Side-chain changes in a minibinder for a group II intron maturase domain

The target was a group II intron maturase-specific domain-containing protein from Pseudomonadota.

Target sequence: MARRRLTVNTRKSAVDRPWKRSFLGFTVSRNEARLKVAEKAIDKLKAEVRELTRRTRGYRLVDVVVELREDLLGWKAYFGVAEVLSPLRDVDKWIRRKLRCYQWKQWGRAGYRELRRRGVTVREAWNLSKSAHGPWRLSKTPALTLALPARYFSGLGLPSLAAR

Starting minibinder sequence: MERALIDAAIEGLTEEEQEVLDKFYELMQLPMGEANKNPEYEELMRRYRRIARKFLRLLREAAA

Co-folded model of the target and the binder:
Amino acid sequence: MARRRLTVNTRKSAVDRPWKRSFLGFTVSRNEARLKVAEKAIDKLKAEVRELTRRTRGYRLVDVVVELREDLLGWKAYFGVAEVLSPLRDVDKWIRRKLRCYQWKQWGRAGYRELRRRGVTVREAWNLSKSAHGPWRLSKTPALTLALPARYFSGLGLPSLAAR
Amino acid sequence: MERALIDAAIEGLTEEEQEVLDKFYELMQLPMGEANKNPEYEELMRRYRRIARKFLRLLREAAA
Repeated sequence: MARRRLTVNTRKSAVDRPWKRSFLGFTVSRNEARLKVAEKAIDKLKAEVRELTRRTRGYRLVDVVVELREDLLGWKAYFGVAEVLSPLRDVDKWIRRKLRCYQWKQWGRAGYRELRRRGVTVREAWNLSKSAHGPWRLSKTPALTLALPARYFSGLGLPSLAAR
Repeated sequence: MERALIDAAIEGLTEEEQEVLDKFYELMQLPMGEANKNPEYEELMRRYRRIARKFLRLLREAAA
């Protein structure tokens, strides 16, 4: 018993550093040995964005973006050294979709009018306003993307995780 | 293969560099936005970026 415990104790190694097992939330792409953000780190970011949008329910969208910007810039400062950009582009799209969902819920009865103001056709604005689908499913429709394009969010100050 | 590459690159980091990564790892366990408020944040970020570039170089060398 004691002899085996001492043998284990004398094997102090770099494995005592938790960041070495996943290297600070990164992995390496198979074919090109490029640094890539680990899926677990992406999942954690998404969970934090969900929590932020939950606790800011009722805020104006611009105020949500102000809080989100600070958090995303901190995350980007850490993970922005990643060489594989596609996961970062996907998270950028996911965040914009989350914010479209937030805005659609906030518009409520005004949704038809707001889509029309933003260049959505009468037919498509009507279809969205009458849809039985939930706001998350609607948030990826072409009509909501047209109404709230990527440039709208960047104009509010939303940073891009994939941008260099 | 991927673990072997990472292990080889880590072997190229000095103990001081690994201590910077320890500090940065602990900082990144905080909620988003709180890490930015640490008074040492900008210095730790500069050192982290330098270490990350070195790590990438070592990783590519191990893969060659």

Every structure and binding effect described here came from computational prediction, and none was measured.

The first mutant put glutamine in place of Tyr41, in the binder's fourth helix, and the change was predicted to be harmless. Neither version could be placed reliably on the target, so there were no contacts to compare. The starting design remained the current lead.

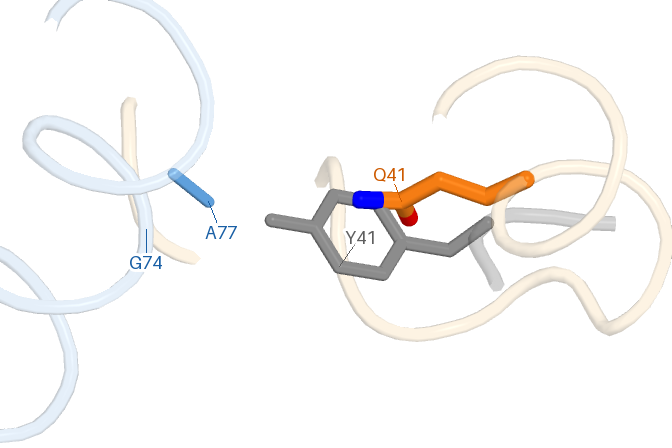
Glutamine (orange) in place of the binder's Tyr41 (gray), with target residues Gly74 and Ala77 in blue. In every panel, a dashed line is a polar contact in that particular model; the description keeps to bonds found in a majority of the models.

Valine in place of Ile6, in the first helix, also came out as harmless. Shortening this branched, oily side chain left the binder's position as uncertain as before, and the change was not kept.

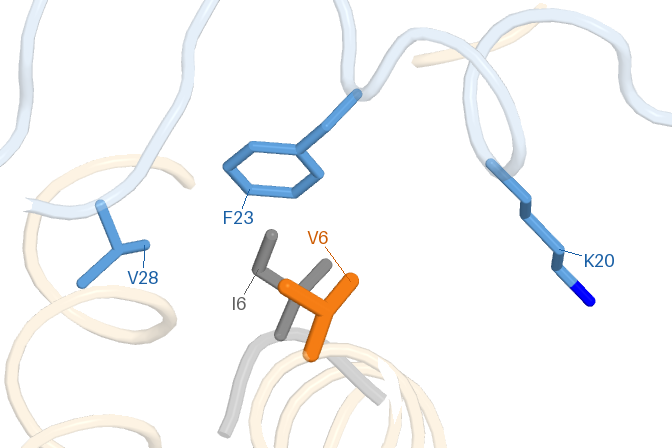
Valine in place of Ile6, with the target's Lys20, Phe23 and Val28.

Isoleucine in place of Met32 in the third helix, together with lysine in place of Tyr41 in the fourth, was predicted to be neutral. There was still no dependable model of the complex to interpret, and the starting design stayed.

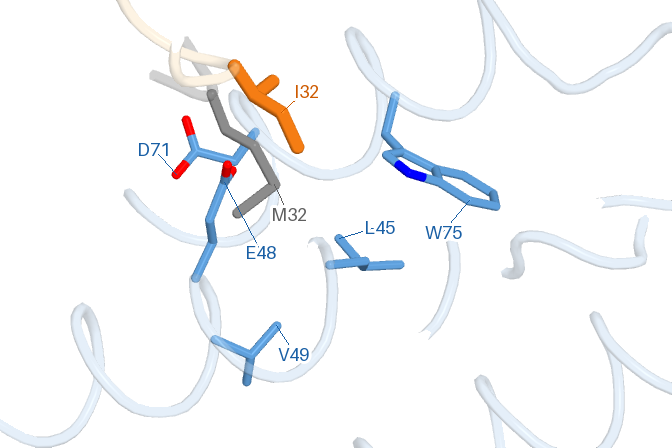
Isoleucine in place of Met32, with the target's Leu45, Glu48, Val49, Asp71 and Trp75.

Leucine in place of Phe55, in the fourth helix, was predicted to be very helpful. The binder now took up a well-defined position, in which Leu55 just grazed the target's Phe23 and Leu24. Such light contact hardly explained so large a gain. Possibly the rigid phenylalanine ring had kept the helix from settling, and leucine removed the obstacle while keeping the site hydrophobic. This mutant became the current lead.

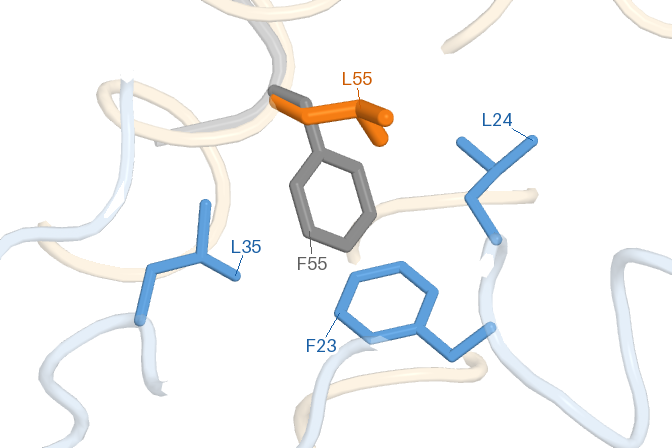
Leucine in place of Phe55, with the target's Phe23, Leu24 and Leu35.

With tyrosine in place of Ala52, one turn earlier in the same helix, the predicted effect was harmful. Alanine had rested against the target's Val81, whereas the tyrosine mutant could no longer be positioned with confidence. A broad, stiff ring with a polar tip may have been a poor match for this hydrophobic patch. The current lead kept its alanine.

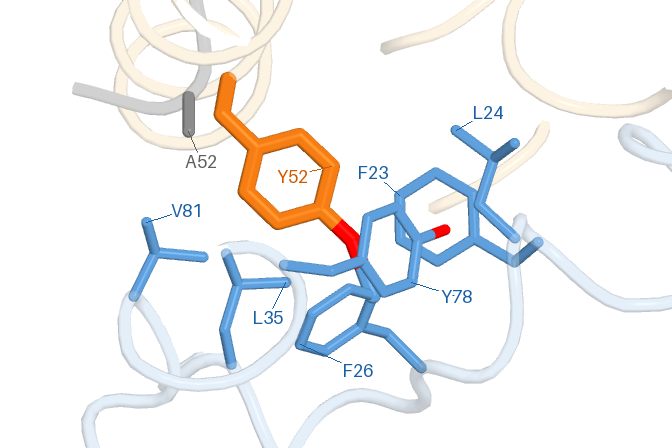
Tyrosine in place of Ala52, with the target's Phe23, Leu24, Phe26, Leu35, Tyr78 and Val81.

Prolines in place of both Glu2 and Arg3, at the start of the first helix, were predicted to be harmful. Glu2 had lain against the target's Arg30, and Arg3 had hydrogen-bonded to the target backbone at Lys20 and Arg21. Neither proline held a lasting contact. The binder's Ile6, Ile10 and Gln18 also lost their respective contacts with the target's Val28, Phe23 and Lys20, although its Met1 gained packing on Val28 and its Leu55 on Phe23. Proline cannot donate hydrogen bonds and constrains the backbone, which may have unsettled this end of the binder. The blame could not be divided, and both changes were dropped.

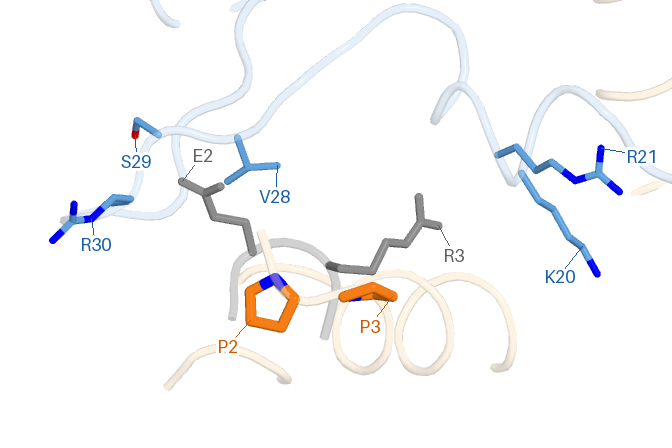
Prolines in place of Glu2 and Arg3, with the target's Lys20, Arg21, Val28, Ser29 and Arg30.

Methionine in place of Ala52 was highly helpful in the prediction. Where alanine had reached only the target's Val81, methionine packed against Leu24 and Phe26 as well, and the binder's Tyr25 also came to rest on that leucine. Methionine is long, unbranched and flexible, so it could probably follow the contours of a hydrophobic surface that alanine left underfilled and tyrosine fitted badly. The current lead now carried Met52 and Leu55.

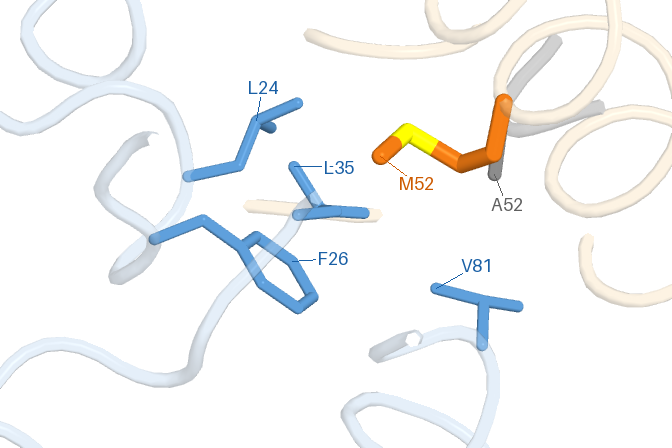
Methionine in place of Ala52, with the target's Leu24, Phe26, Leu35 and Val81.

Tyrosine in place of Asn36, in the third helix, was predicted to be harmful. Asparagine had only brushed the target's Glu70, and the much larger tyrosine did little more, skimming Glu70 and Gly74. Meanwhile the binder's Tyr25 lost its hydrogen bond to the target's Ser22. The ring seemed to add bulk without finding a surface to cover, and it was not carried forward.

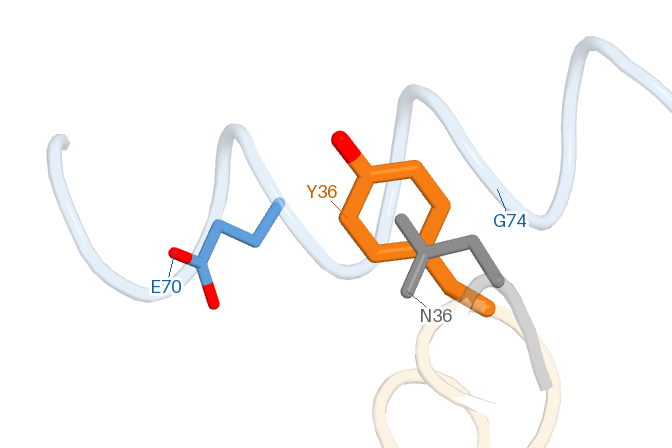
Tyrosine in place of Asn36, with the target's Glu70 and Gly74.

For phenylalanine in place of Leu56, in the fourth helix, the computed effect was harmful too. Leucine had packed against the target's Leu35 and Glu83. Phenylalanine kept both and added the target's Val81, which the binder's Tyr48 now also reached. These contacts did not explain the decline, a reminder that touching more of a target need not improve a design. Leu56 stayed in the current lead.

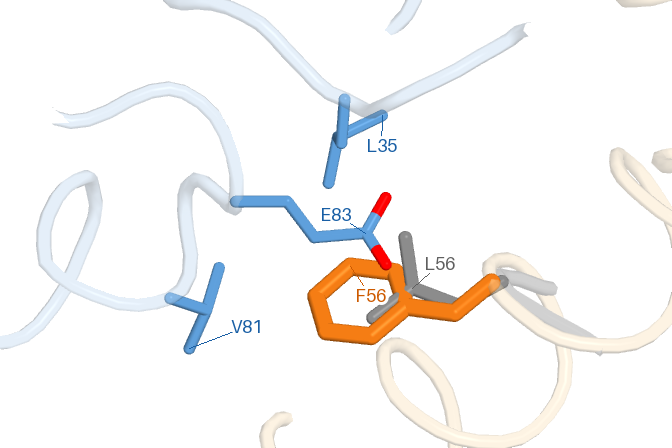
Phenylalanine in place of Leu56, with the target's Leu35, Val81 and Glu83.

Glutamine in place of Ile10, in the first helix, was predicted to be harmful. Both side chains sat against the target's Trp19, Lys20 and Phe23, and the binder's Leu55 even gained firmer contact with Phe23. The likely difference was chemical. Aromatic rings and the hydrocarbon stem of a lysine make good neighbours for isoleucine, whereas a glutamine amide gives up favourable contact with water to sit among them. Isoleucine was retained.

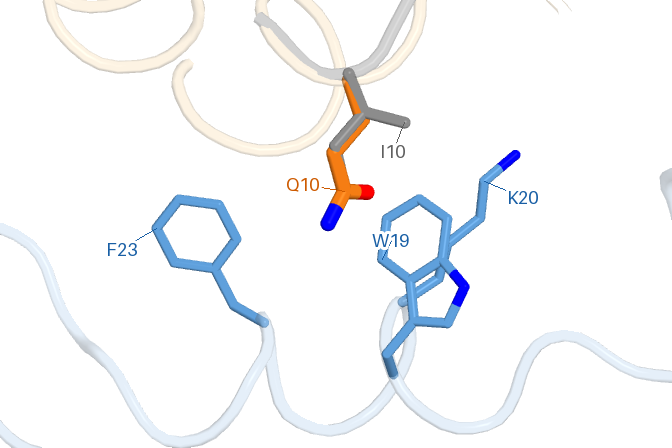
Glutamine in place of Ile10, with the target's Trp19, Lys20 and Phe23.

Glutamate in place of Leu30, in the loop between the second and third helices, came out as harmful. Neither residue made persistent contact with the target, yet the binder's Tyr25 lost both its hydrogen bond to the target's Ser22 and its packing against the target's Leu24. The effect was presumably indirect, with leucine perhaps helping to hold the neighbouring helix in position. The change was discarded.

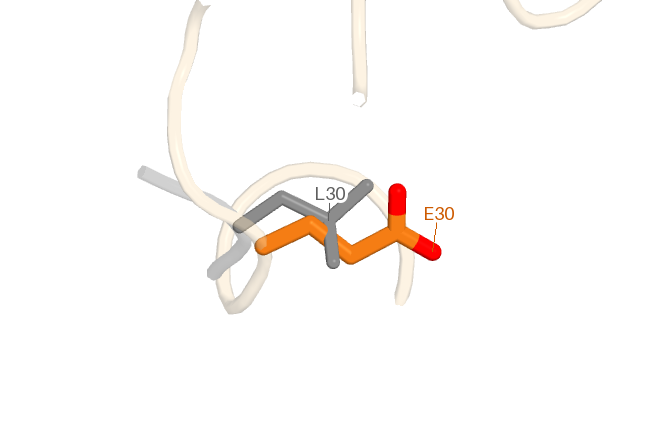
Glutamate in place of Leu30, with no target residue near enough to be shown.

Lysine in place of Glu2, combined with glutamate in place of Leu55, was predicted to be severely harmful. Glu2 had lightly touched the target's Thr27, Val28 and Arg30, and lysine packed more firmly on the latter two. Glu55, however, gave up leucine's slight contact with the target's Phe23 and Leu24. The binder's Arg3 lost its hydrogen bonds to the target backbone, and its Ile6 came away from Val28. New contacts, from the binder's Leu13 to the target's Trp19 and from its Gly33 backbone to the target's Glu70, did not compensate. A carboxylate beside a hydrophobic patch was a plausible cause, but neither change was tested alone, and neither was kept.

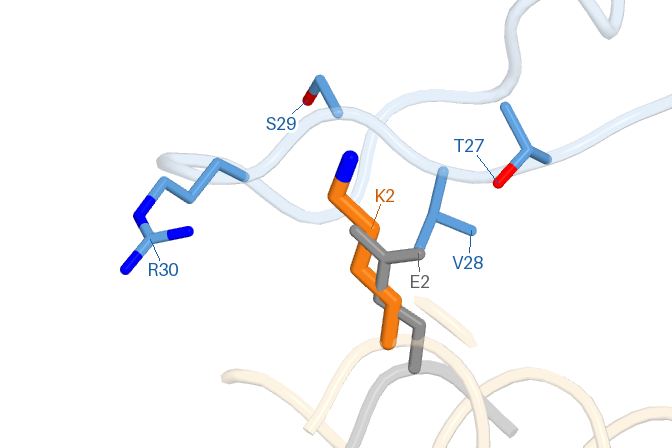
Lysine in place of Glu2, with the target's Thr27, Val28, Ser29 and Arg30.

Tyrosine in place of Gln29 in the second helix and threonine in place of Gly33 in the third were, as a pair, predicted to be harmful. Tyrosine packed against the target's Lys44, which glutamine had only grazed, and the binder's Met28 gained contact with the target's Phe79. Glycine had been in faint contact with the target's Glu70 and Asp71, while threonine brushed only Glu70. The contacts offered no clear reason for the result, and the current lead was unchanged.

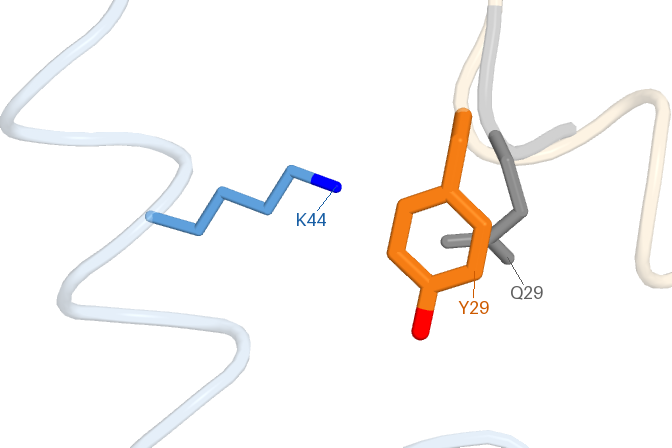
Tyrosine in place of Gln29, with the target's Lys44.

Methionine in place of Leu55, together with lysine in place of Leu56, was predicted to be helpful. Met55 settled against the target's Phe23, which leucine had scarcely reached. Lys56 kept the packing on the target's Leu35 and Glu83, extended it to Val81, and hydrogen-bonded to that valine's backbone. Lysine may have suited the site because its hydrocarbon stem can pack while its amino tip reaches a carbonyl oxygen. The gain came despite lost contacts between the binder's Ile6 and the target's Val28, and between the binder's Tyr25 and the target's Ser22. Neither change could be credited alone, and both entered the current lead.

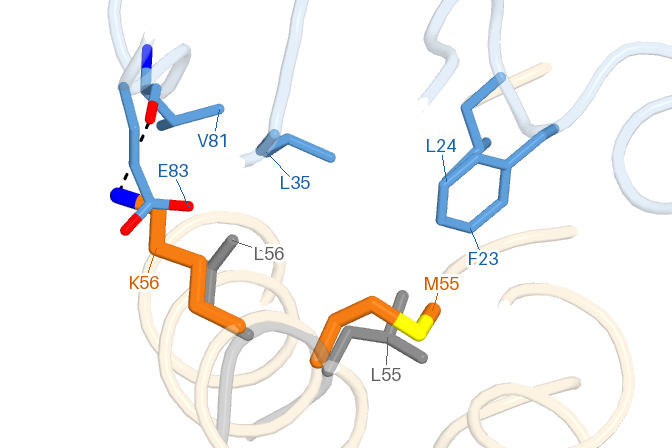
Methionine in place of Leu55 and lysine in place of Leu56, with the target's Phe23, Leu24, Leu35, Val81 and Glu83.

Arginines in place of Gln18, in the second helix, and Lys56, in the fourth, were harmless by prediction. Gln18 had hydrogen-bonded to the target's Arg17 and Lys20 while packing against Arg17 and Trp19. Arg18 kept the packing but lost those bonds and brought a positive charge close to Arg17. Arg56 no longer packed on the target's Val81, though it preserved the backbone hydrogen bond and the contacts with Leu35 and Glu83. Any cost of the like charges was apparently small or offset. With no net gain, the current lead stood.

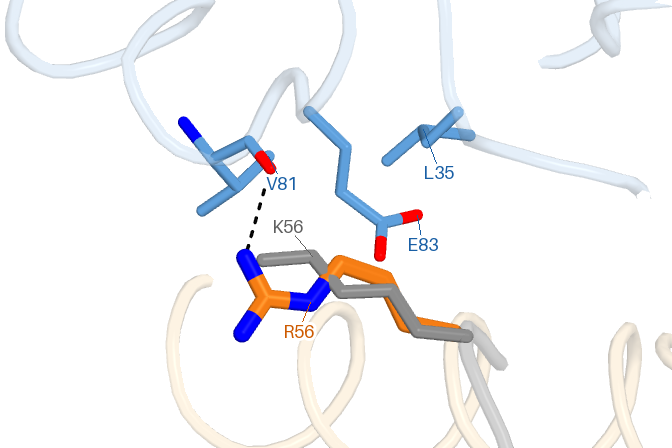
Arginine in place of Lys56, with the target's Leu35, Val81 and Glu83.

Leucine in place of Gln18 and alanine in place of Asp22, both in the second helix, were also predicted to be harmless. Leu18 lost glutamine's contacts and merely brushed the target's Phe23. Asp22 had packed and formed a salt bridge with the target's Arg17 and hydrogen-bonded to Trp19, and alanine replaced none of this. The binder shifted on the target, losing the hydrogen bonds from its Arg3 and the contact between its Ile10 and the target's Lys20. In exchange, its Leu21, Tyr25 and Met28 gained packing on the target's Phe23, Tyr78 and Gly74, respectively. The new packing may have balanced the lost polar contacts, but the changes were not adopted.

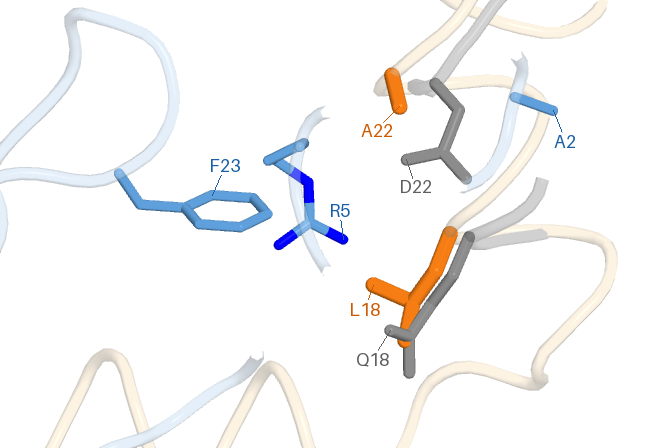
Leucine in place of Gln18 and alanine in place of Asp22, with the earlier binder overlaid on the new position and the target's Ala2, Arg5 and Phe23 shown.

The best design overall carried methionine in place of Ala52, methionine in place of Phe55 and lysine in place of Leu56. It was predicted to be far better than the start, and its interface was modelled with confidence.

Final minibinder sequence: MERALIDAAIEGLTEEEQEVLDKFYELMQLPMGEANKNPEYEELMRRYRRIMRKMKRLLREAAA

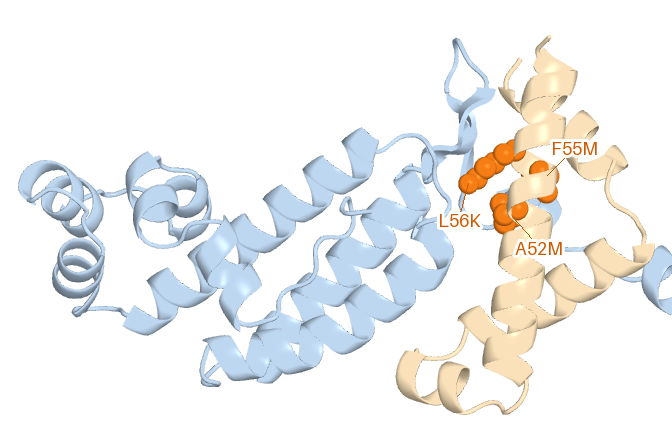
The whole final complex, with the target in pale blue, the binder in pale orange and the side chains that differ from the start as orange spheres.

The predictions favoured a binder whose fourth helix covered the target's hydrophobic patch of Phe23, Leu24, Phe26, Leu35 and Val81 with adaptable, non-aromatic side chains. That meant methionine at binder position 52, leucine or methionine at 55 and, alongside Met55, a long hydrogen-bond donor such as lysine at 56. In the first helix they favoured a hydrophobic Ile10 against the target's Trp19, Lys20 and Phe23, with the binder's Arg3 reaching the target backbone nearby.

The final model also placed the binder's Leu21 and Tyr25 on the target's Trp19 and Leu24, and the binder's Phe24, Met28 and Tyr48 around the target's Tyr78, although none of these positions was varied. The binder's polar Glu15, Gln18 and Asp22 met the target's Arg17, but Gln18 and Asp22 could be replaced together at no clear predicted cost.

The predictions disfavoured the aromatic rings tried at binder positions 36, 52, 55 and 56, a polar amide at 10, and glutamate at loop position 30, even though that site lay off the interface. They also went against three paired changes: prolines at 2 and 3, lysine at 2 with glutamate at 55, and tyrosine at 29 with threonine at 33. Matching the shape and chemistry of the target's hydrophobic surface appeared to matter more than simply adding bulk or contacts.